Researcher: The target is aldose 1-epimerase from Flavobacteriaceae.

Target sequence: MDTLKTGNHQVTIDQGELVGYTFHEMELIHQKGQPGWAHSDTEMFPIIGPTAEIGYRVQVSKGNAIQDQHGLLRELIYQPVASSENSASYIKSYIAGTVIKNSKYPDKSPMQYLIWPYSFELTKKFELNDQGLTISFELSGDLDMPYMLGYHPAFNLLTDKPVVQAGELEISLDEVIQAGGKAFEIPEAREIILYDQCRIHVKTNGFDNFMLWTEVPNMLCIEPVTYYPYTRPQQFLHEGFDYLGRDGKLYSVNIIPQK

Starting nanobody, numbered sequentially: QVQLQESGGGLVQTGGSLRLSCKASGRTSSLYAMAWSRQAPGKQREFVASIILDDGRLYYSGSVKGRFTVSRDNAKETVYLQMNDLKPEDSAVYYCAAGKSSGAAIRIEYYDYWGRGTQVTVSS

The predicted pose of the binder on its target:
Amino acid sequence: MDTLKTGNHQVTIDQGELVGYTFHEMELIHQKGQPGWAHSDTEMFPIIGPTAEIGYRVQVSKGNAIQDQHGLLRELIYQPVASSENSASYIKSYIAGTVIKNSKYPDKSPMQYLIWPYSFELTKKFELNDQGLTISFELSGDLDMPYMLGYHPAFNLLTDKPVVQAGELEISLDEVIQAGGKAFEIPEAREIILYDQCRIHVKTNGFDNFMLWTEVPNMLCIEPVTYYPYTRPQQFLHEGFDYLGRDGKLYSVNIIPQK
Amino acid sequence: QVQLQESGGGLVQTGGSLRLSCKASGRTSSLYAMAWSRQAPGKQREFVASIILDDGRLYYSGSVKGRFTVSRDNAKETVYLQMNDLKPEDSAVYYCAAGKSSGAAIRIEYYDYWGRGTQVTVSS
């Protein structure tokens, strides 16, 4: 468990999971065990969305890609890299062809194992300053690796009338709940604002979209994503891939609470 | 090519309702979204509402949320804007628009096709 502190900001991280963000004594992050979700954050990588309709087989050039919903990164364990009073970093590494046990098997999935034919490293870094928290993802790995990336943080809702705004677009909690398991897509957006007890600006770089998810009134997941997978049939999931360059790729999410 | 034709504009009192229609013709199978925008004199054209043609998802600006509703017919040839509880600030020329890319969902700069517009005037 790492704790980052500066001024009225305190962030708590448990093995790479953002498990707390206290701003002026307000807990902004959904607590595990409360209604809605068993986690406080996770990632979606190397794919976003379900794969059951394509037999859990994702179309990639090197072949033999078996992935369950939201990809295999969440089955890996972060190793700590560095920490300081206001920063912490964690890494996940994968060697092409490594067989990964699927935690959803057998209760929620028929697929016992997952496999990806590319090697990668993903570094998740937390940096806290007087304005807020920056979470960055540094991806490196095999040249031309196909991938999608999403970040899945869950926020506490401290009032009964929260509103999300993206530019001139306004989204209510009821609309997010109505979208259900497909989540509510906000395409072509790099900043949104959650209006609740305080204002929380979520600004991104590298992700070009958001999706919003919840099933309960006390929590909202605000998810930066490179691709929203529910517009097209699953057989076209591979059309949502980005491709990794020689120098890798950096993504960031800036969480800026304001009174 | 896609052609868009709006109808249904007019004069209405504050608190009243209007329903706008937009009929699309031509090569409509290439469209991702259809949308409504509006422009008042001396102001920039602004996004009002949109619908994603494949799955029916809806987007609304904050200025019209809860008062306006976008819908379409089963053939996907006509999109409607039901405007309720109209206010003087809703007075504008309303344009139907359509786009081929995902940016057209909420960003008017990504719309490829535009109608001529229909005037809506809300009296106090």
């Amino acid at each position: 468990m790492d704790t980052l502190k500066t001024g009225n900001h305190q962030v708590t991280i448990d093995q790479g999971e953002l498990v707390g963000y206290t701003f002026h004594e307000m807990e902004l992050i959904h607590q595990k065990g409360q209604p809605g979700w068993a986690h406080s954050d996770t990632e979606m990588f190397p794919i976003i969305g379900p794969t059951a309709e394509i037999g859990y087989r994702v179309q990639v050039s090197k072949g033999n890609a078996i992935q369950d919903q939201h990809g295999l990164l969440r089955e890996l364990i972060y190793q700590p890299v560095a920490s300081s009073e206001n920063s912490a970093s964690y890494i996940k590494s994968y060697i092409a062809g490594t067989v990964i046990k699927n935690s959803k098997y057998p209760d929620k999935s028929p697929m016992q194992y997952l496999i990806w034919p590319y090697s990668f490293e993903l570094t998740k870094k937390f940096e806290l300053n007087d304005q807020g928290l920056t979470i960055s993802f540094e991806l490196s790995g095999d040249l031309d690796m196909p991938y999608m990336l999403g970040y899945h943080p869950a926020f506490n809702l401290l009032t009964d009338k929260p509103v999300v705004q993206a530019g001139e677009l306004e989204i209510s909690l009821d609309e997010v709940i109505q979208a259900g398991g497909k989540a509510f897509e906000i395409p072509e957006a790099r900043e949104i604002i959650l209006y609740d007890q305080c204002r929380i600006h979520v600004k991104t770089n590298g992700f070009d979209n958001f999706m919003l998810w919840t099933e309960v009134p006390n929590m909202l997941c605000i998810e930066p994503v490179t691709y929203y997978p529910y517009t097209r049939p699953q057989q076209f999931l591979h059309e949502g891939f980005d491709y990794l360059g020689r120098d890798g790729k950096l993504y960031s999410v800036n969480i800026i609470p304001q009174k | 090519q896609v052609q868009l034709q709006e109808s249904g504009g007019g004069l209405v009192q504050t608190g009243g309702s209007l329903r706008l229609s937009c009929k699309a013709s031509g090569r409509t199978s290439s469209l991702y979204a259809m949308a409504w925008s509006r422009q008042a004199p001396g102001k920039q054209r602004e996004f009002v509402a949109s619908i994603i043609l494949d799955d029916g998802r809806l987007y609304y600006s904050g200025s019209v949320k809860g008062r306006f509703t976008v819908s379409r017919d089963n053939a996907k040839e006509t999109v409607y804007l039901q405007m309720n509880d109209l206010k003087p600030e809703d007075s504008a020329v309303y344009y139907c628009a359509a786009g081929k890319s995902s940016g057209a969902a909420i960003r008017i700069e990504y719309y490829d096709y535009w109608g001529r517009g229909t005037q809506v005037t809300v009296s106090s």

Modeller: Every structure here is predicted, and every binding verdict is computed from those structures rather than measured.

Researcher: The first step swaps in Y59N in CDR2 and S102Y in CDR3. Is that affinity-enhancing, affinity-reducing or neutral?

Modeller: Affinity-reducing, as predicted. Binder Tyr59 lies against target Leu169, Phe184 and Pro187 and hydrogen-bonds to the Glu185 backbone, while binder Ser102 only grazes Pro187 and Glu188. The variant has no reliable pose, so either the lost ring or the added bulk could be responsible.

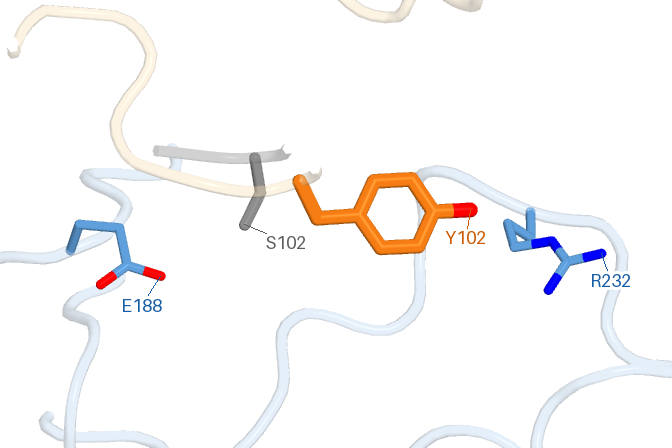
S102Y overlaid on the earlier pose near target Glu188 and Arg232, with the old side chain gray, the new one orange and target residues blue. Dashes in these pictures mark polar contacts in a single prediction; the text goes by what most predictions agree on, which may be fewer bonds.

Researcher: Would Y59L, S102G and I106L bind less well than the start?

Modeller: Yes, less well in the prediction, with no dependable placement. Binder Ser102 and Ile106 only brush the area around target Pro187. Tyr59 has more contacts to lose, making it my suspect. The start remains the working design.

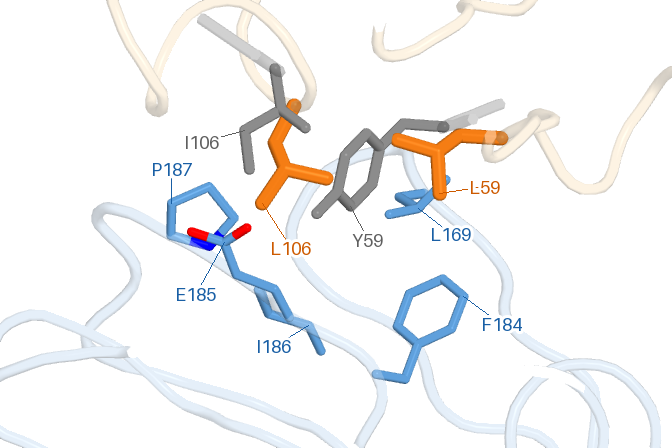
Y59L and I106L beside target Leu169, Phe184, Glu185 and Pro187.

Researcher: Is binding gained or reduced with D54S and Y110M?

Modeller: Predicted binding is gained, and both swaps stay. Neither old residue has a steady contact. Now Ser54 in CDR2 grazes target Thr231, and Met110 in CDR3 grazes target Glu188. Such light touches explain little, though shedding a negative charge may suit this acidic surface.

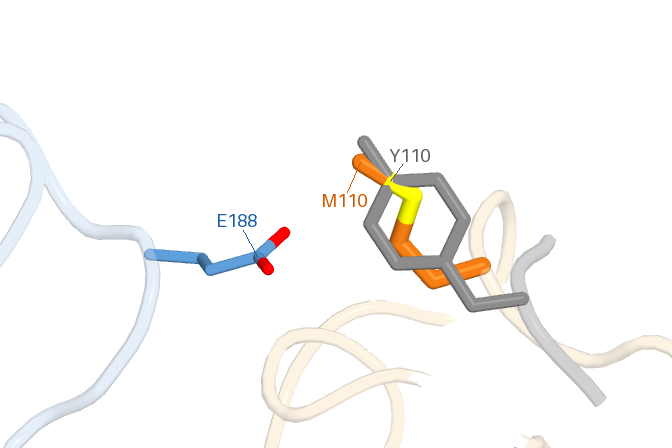
Y110M beside target Glu188.

Researcher: If the binder carried D55S, L58P and G103W, would binding get stronger?

Modeller: No, it is expected to weaken greatly, and no clear pose emerges. Binder Asp55 and Leu58 skim target Thr231 and Phe184 respectively, and the backbone of binder Gly103 hydrogen-bonds to target Glu188. Proline could distort CDR2, or tryptophan might not fit where glycine sits.

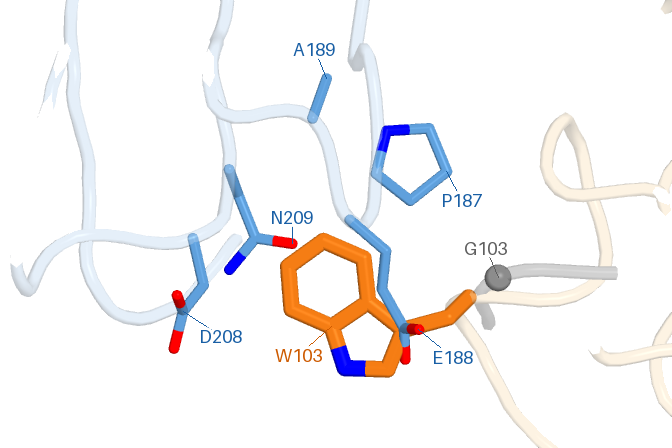
G103W overlaid on the earlier pose near target Pro187, Glu188 and Asn209.

Researcher: How would you classify I52T, D55N and I106S?

Modeller: As affinity-enhancing in the model, so all three join the working design. Binder position 52 has no steady contact either way, Asn55 loses the light touch on target Thr231, and Ser106 rests against target Leu169 as isoleucine does.

Elsewhere, binder Arg57 trades its salt bridge to target Glu185 and hydrogen bond to Thr231 for a bond to the Ala183 backbone and packing against Phe184. Framework Phe47 gains contact with target Leu169, while binder Arg107 loses its bond to the target's Glu188 backbone. Removing another aspartate may help, but no swap can be credited alone.

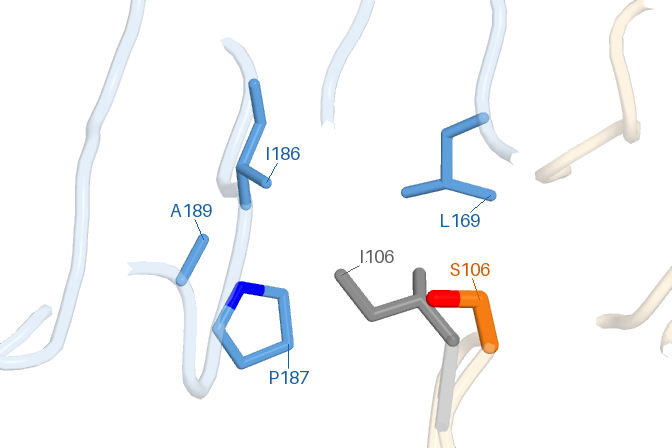
I106S beside target Leu169, Ile186, Pro187 and Ala189.

Researcher: Would R57K with L58M bind less well than the working design?

Modeller: Yes, far less well by prediction, with no trustworthy pose. Binder Leu58 only brushes target Glu175 and Phe184, so Arg57's hold on target Ala183 and Phe184 seems the likelier loss.

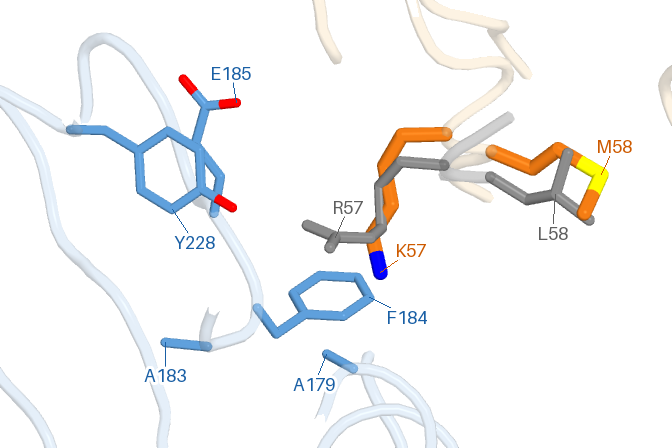
R57K and L58M near target Ala183, Phe184 and Glu185.

Researcher: Do L58Y, A105Y and S106L gain or reduce binding?

Modeller: They sharply reduce computed binding and leave the placement uncertain. In the working design, Leu58 is peripheral, while Ala105 sits against target Pro187 and Ser106 against target Leu169. All three swaps add bulk, which may crowd the interface.

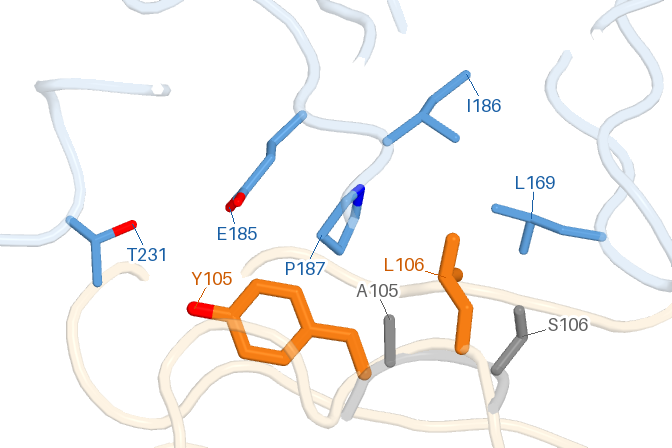
S106L and A105Y near target Leu169, Glu185 and Pro187.

Researcher: Would R57K alone make binding stronger?

Modeller: No, modelled binding weakens greatly, again without a reliable pose. Lysine keeps the positive charge, so charge alone appears insufficient. Arginine's flat guanidinium group probably suits lying against target Phe184 while hydrogen-bonding to the Ala183 backbone.

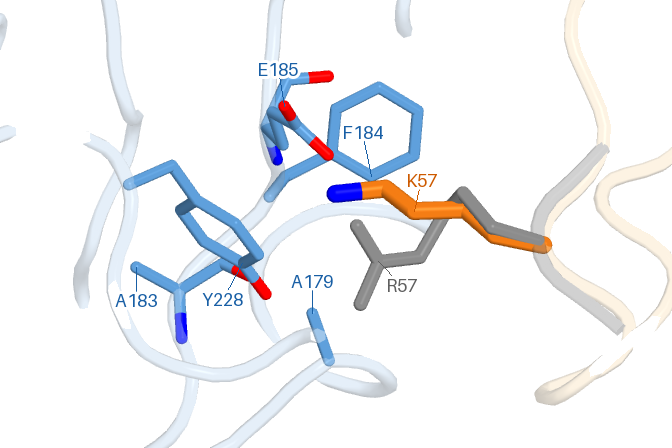
R57K overlaid on the earlier pose near target Ala183, Phe184 and Tyr228.

Researcher: Does Y111A enhance affinity, reduce it or leave it unchanged?

Modeller: It greatly enhances predicted affinity and is carried forward. Neither tyrosine nor alanine at this CDR3 position steadily touches the target, so direct contact offers no explanation.

Elsewhere, binder Tyr32 gains a hydrogen bond to target Glu185. Binder Phe47 meets target Glu168 as framework Ser61 and Gly62 release it, and binder Ser102 replaces Ala105 against target Pro187. Removing the ring may let the loops settle differently.

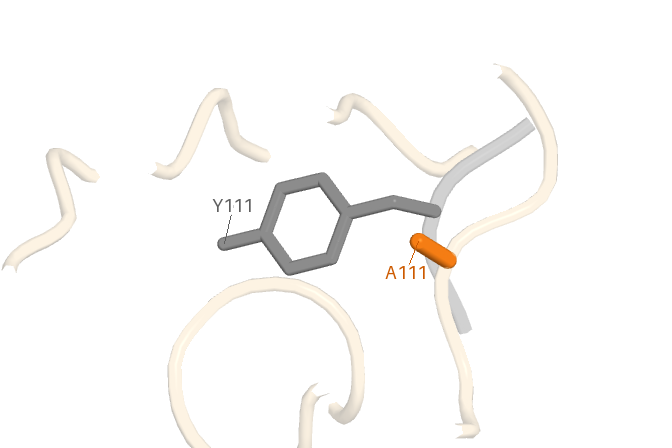
Y111A, with no target residue near enough to draw.

Researcher: Would a step with S102N and S106T bind less well?

Modeller: Yes, less well according to the model. Both binder positions keep their contacts: 102 against target Pro187, and 106 against Leu169 and Pro187, with a hydrogen bond to the latter's backbone. Target Glu168 shifts from binder Phe47 back to Ser61 and Gly62, and binder Arg107 regains its bond to the target's Glu188 backbone. These contacts don't clearly explain the decline.

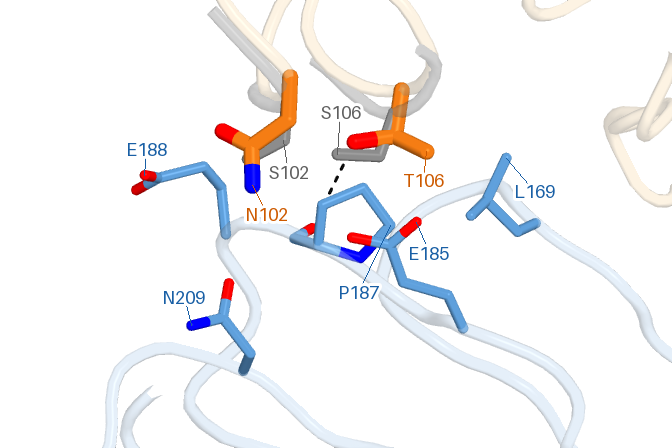
S106T and S102N near target Leu169, Pro187 and Glu188.

Researcher: Is binding gained or reduced with Y32L and R107N?

Modeller: Heavily reduced, in the prediction. Tyr32 in CDR1 hydrogen-bonds to target Glu185 and leans on Thr231, while Arg107 in CDR3 lies against target Glu188. Neither replacement holds a steady contact, plausibly because leucine lacks the hydroxyl and asparagine the reach and charge. Binder Tyr59 also loses its packing against target Glu185 and Pro187, although binder Asn55 gains a bond to Thr231. The two swaps' effects can't be separated.

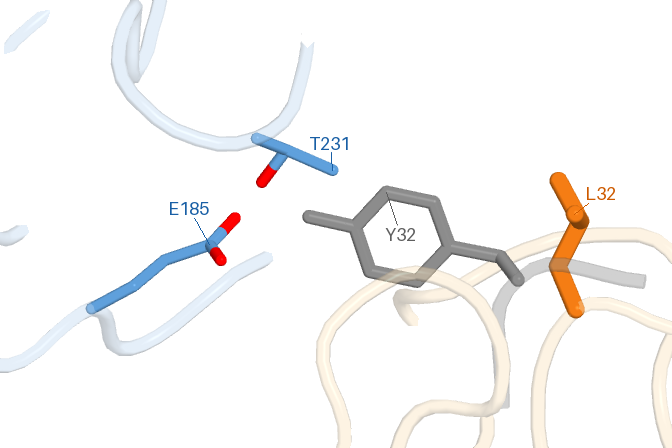
Y32L beside target Glu185 and Thr231.

Researcher: With S54L and Y59N, would binding get stronger?

Modeller: No, it is predicted to become much weaker, with no convincing pose. Binder Ser54 merely grazes target Thr231, whereas Tyr59 spans target Leu169, Phe184, Glu185 and Pro187. Asparagine is probably too small and polar for that patch, though S54L may contribute.

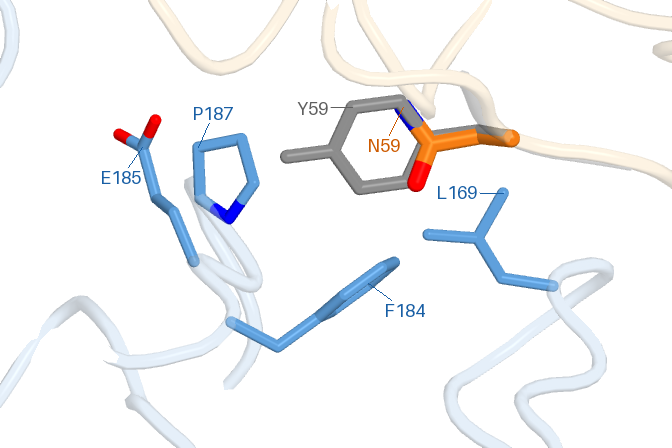
Y59N overlaid on the earlier pose near target Leu169, Phe184, Glu185 and Pro187.

Researcher: Would S54G, S106I and M110Y bind less well than the working design?

Modeller: Yes, computed binding drops. Gly54 loses the faint contact with target Thr231. Ile106 still meets target Leu169 and Pro187 but lacks serine's hydrogen bond, and Tyr110 sits against target Glu188 as methionine does. Binder Tyr59 also slips off Pro187, and Arg107 off Glu188. The missing serine hydroxyl is one possible cause among several.

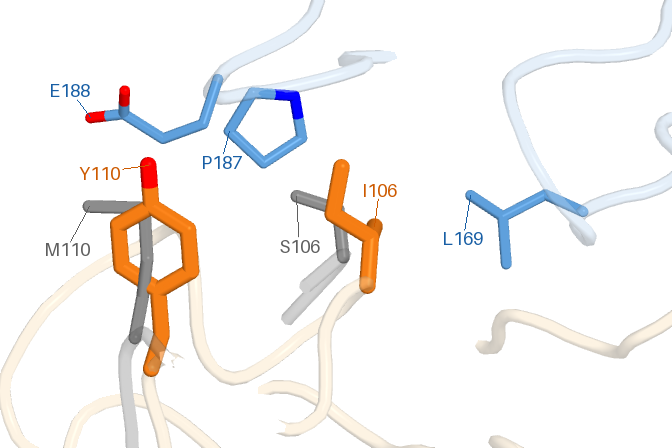
S106I and M110Y near target Leu169, Pro187 and Glu188.

Researcher: And would Y59L alone bind less well?

Modeller: Yes, predicted binding is far weaker. Leucine keeps contact with target Leu169 and Phe184 but loses Glu185 and Pro187, including the hydrogen bond to the Glu185 backbone. Binder Ser106 also leaves Leu169, and target Glu168 passes from binder Phe47 to Ser61 and Gly62. Hydrophobicity alone seems insufficient without tyrosine's reach and hydroxyl.

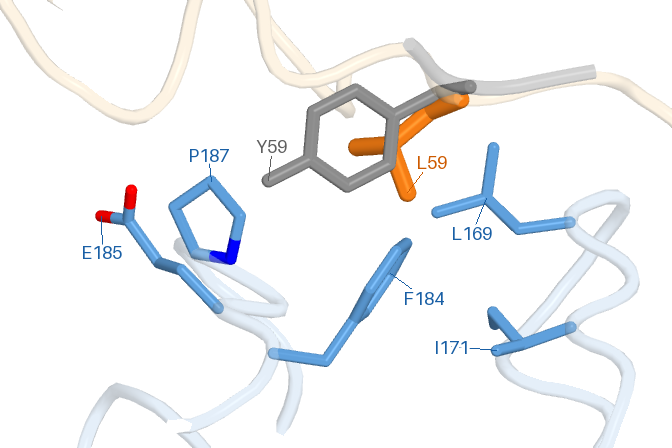
Y59L beside target Leu169, Phe184, Glu185 and Pro187.

Researcher: Which design comes out best overall?

Modeller: The one carrying I52T, D54S, D55N, I106S, Y110M and Y111A. It is predicted to bind far better than the start, with a confidently modelled interface.

Final sequence: QVQLQESGGGLVQTGGSLRLSCKASGRTSSLYAMAWSRQAPGKQREFVASITLSNGRLYYSGSVKGRFTVSRDNAKETVYLQMNDLKPEDSAVYYCAAGKSSGAASRIEMADYWGRGTQVTVSS

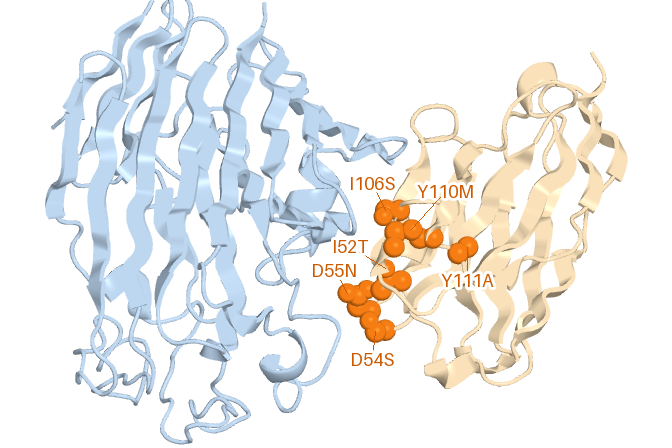
The whole final complex, with the target pale blue, the binder pale orange and side chains that differ from the start as orange spheres.

Researcher: What does this target want from a binder?

Modeller: The predictions favor covering its Leu169, Phe184 and Pro187 patch while hydrogen-bonding to the nearby backbone. The clearest needs are tyrosine at binder position 59 and arginine at 57, where leucine and lysine respectively cost a great deal. Alanine is strongly favored over tyrosine at 111, apparently indirectly.

Evidence from combined swaps is softer. It favors small serines at 102 and 106, Tyr32 bonding to target Glu185, Arg107 and Met110 beside target Glu188, and neutral residues at 54 and 55. The framework contributes too, though untested by swaps: Phe47 meets target Glu168 and Leu169, Tyr60 pairs backbones with target Glu170, and Lys65 forms a salt bridge with target Glu175.

The predictions argue against shortening binder Arg57 or Tyr59 and, more tentatively, against adding bulk at 102, 103, 105 or 106, or placing acidic CDR2 side chains near this glutamate-rich surface.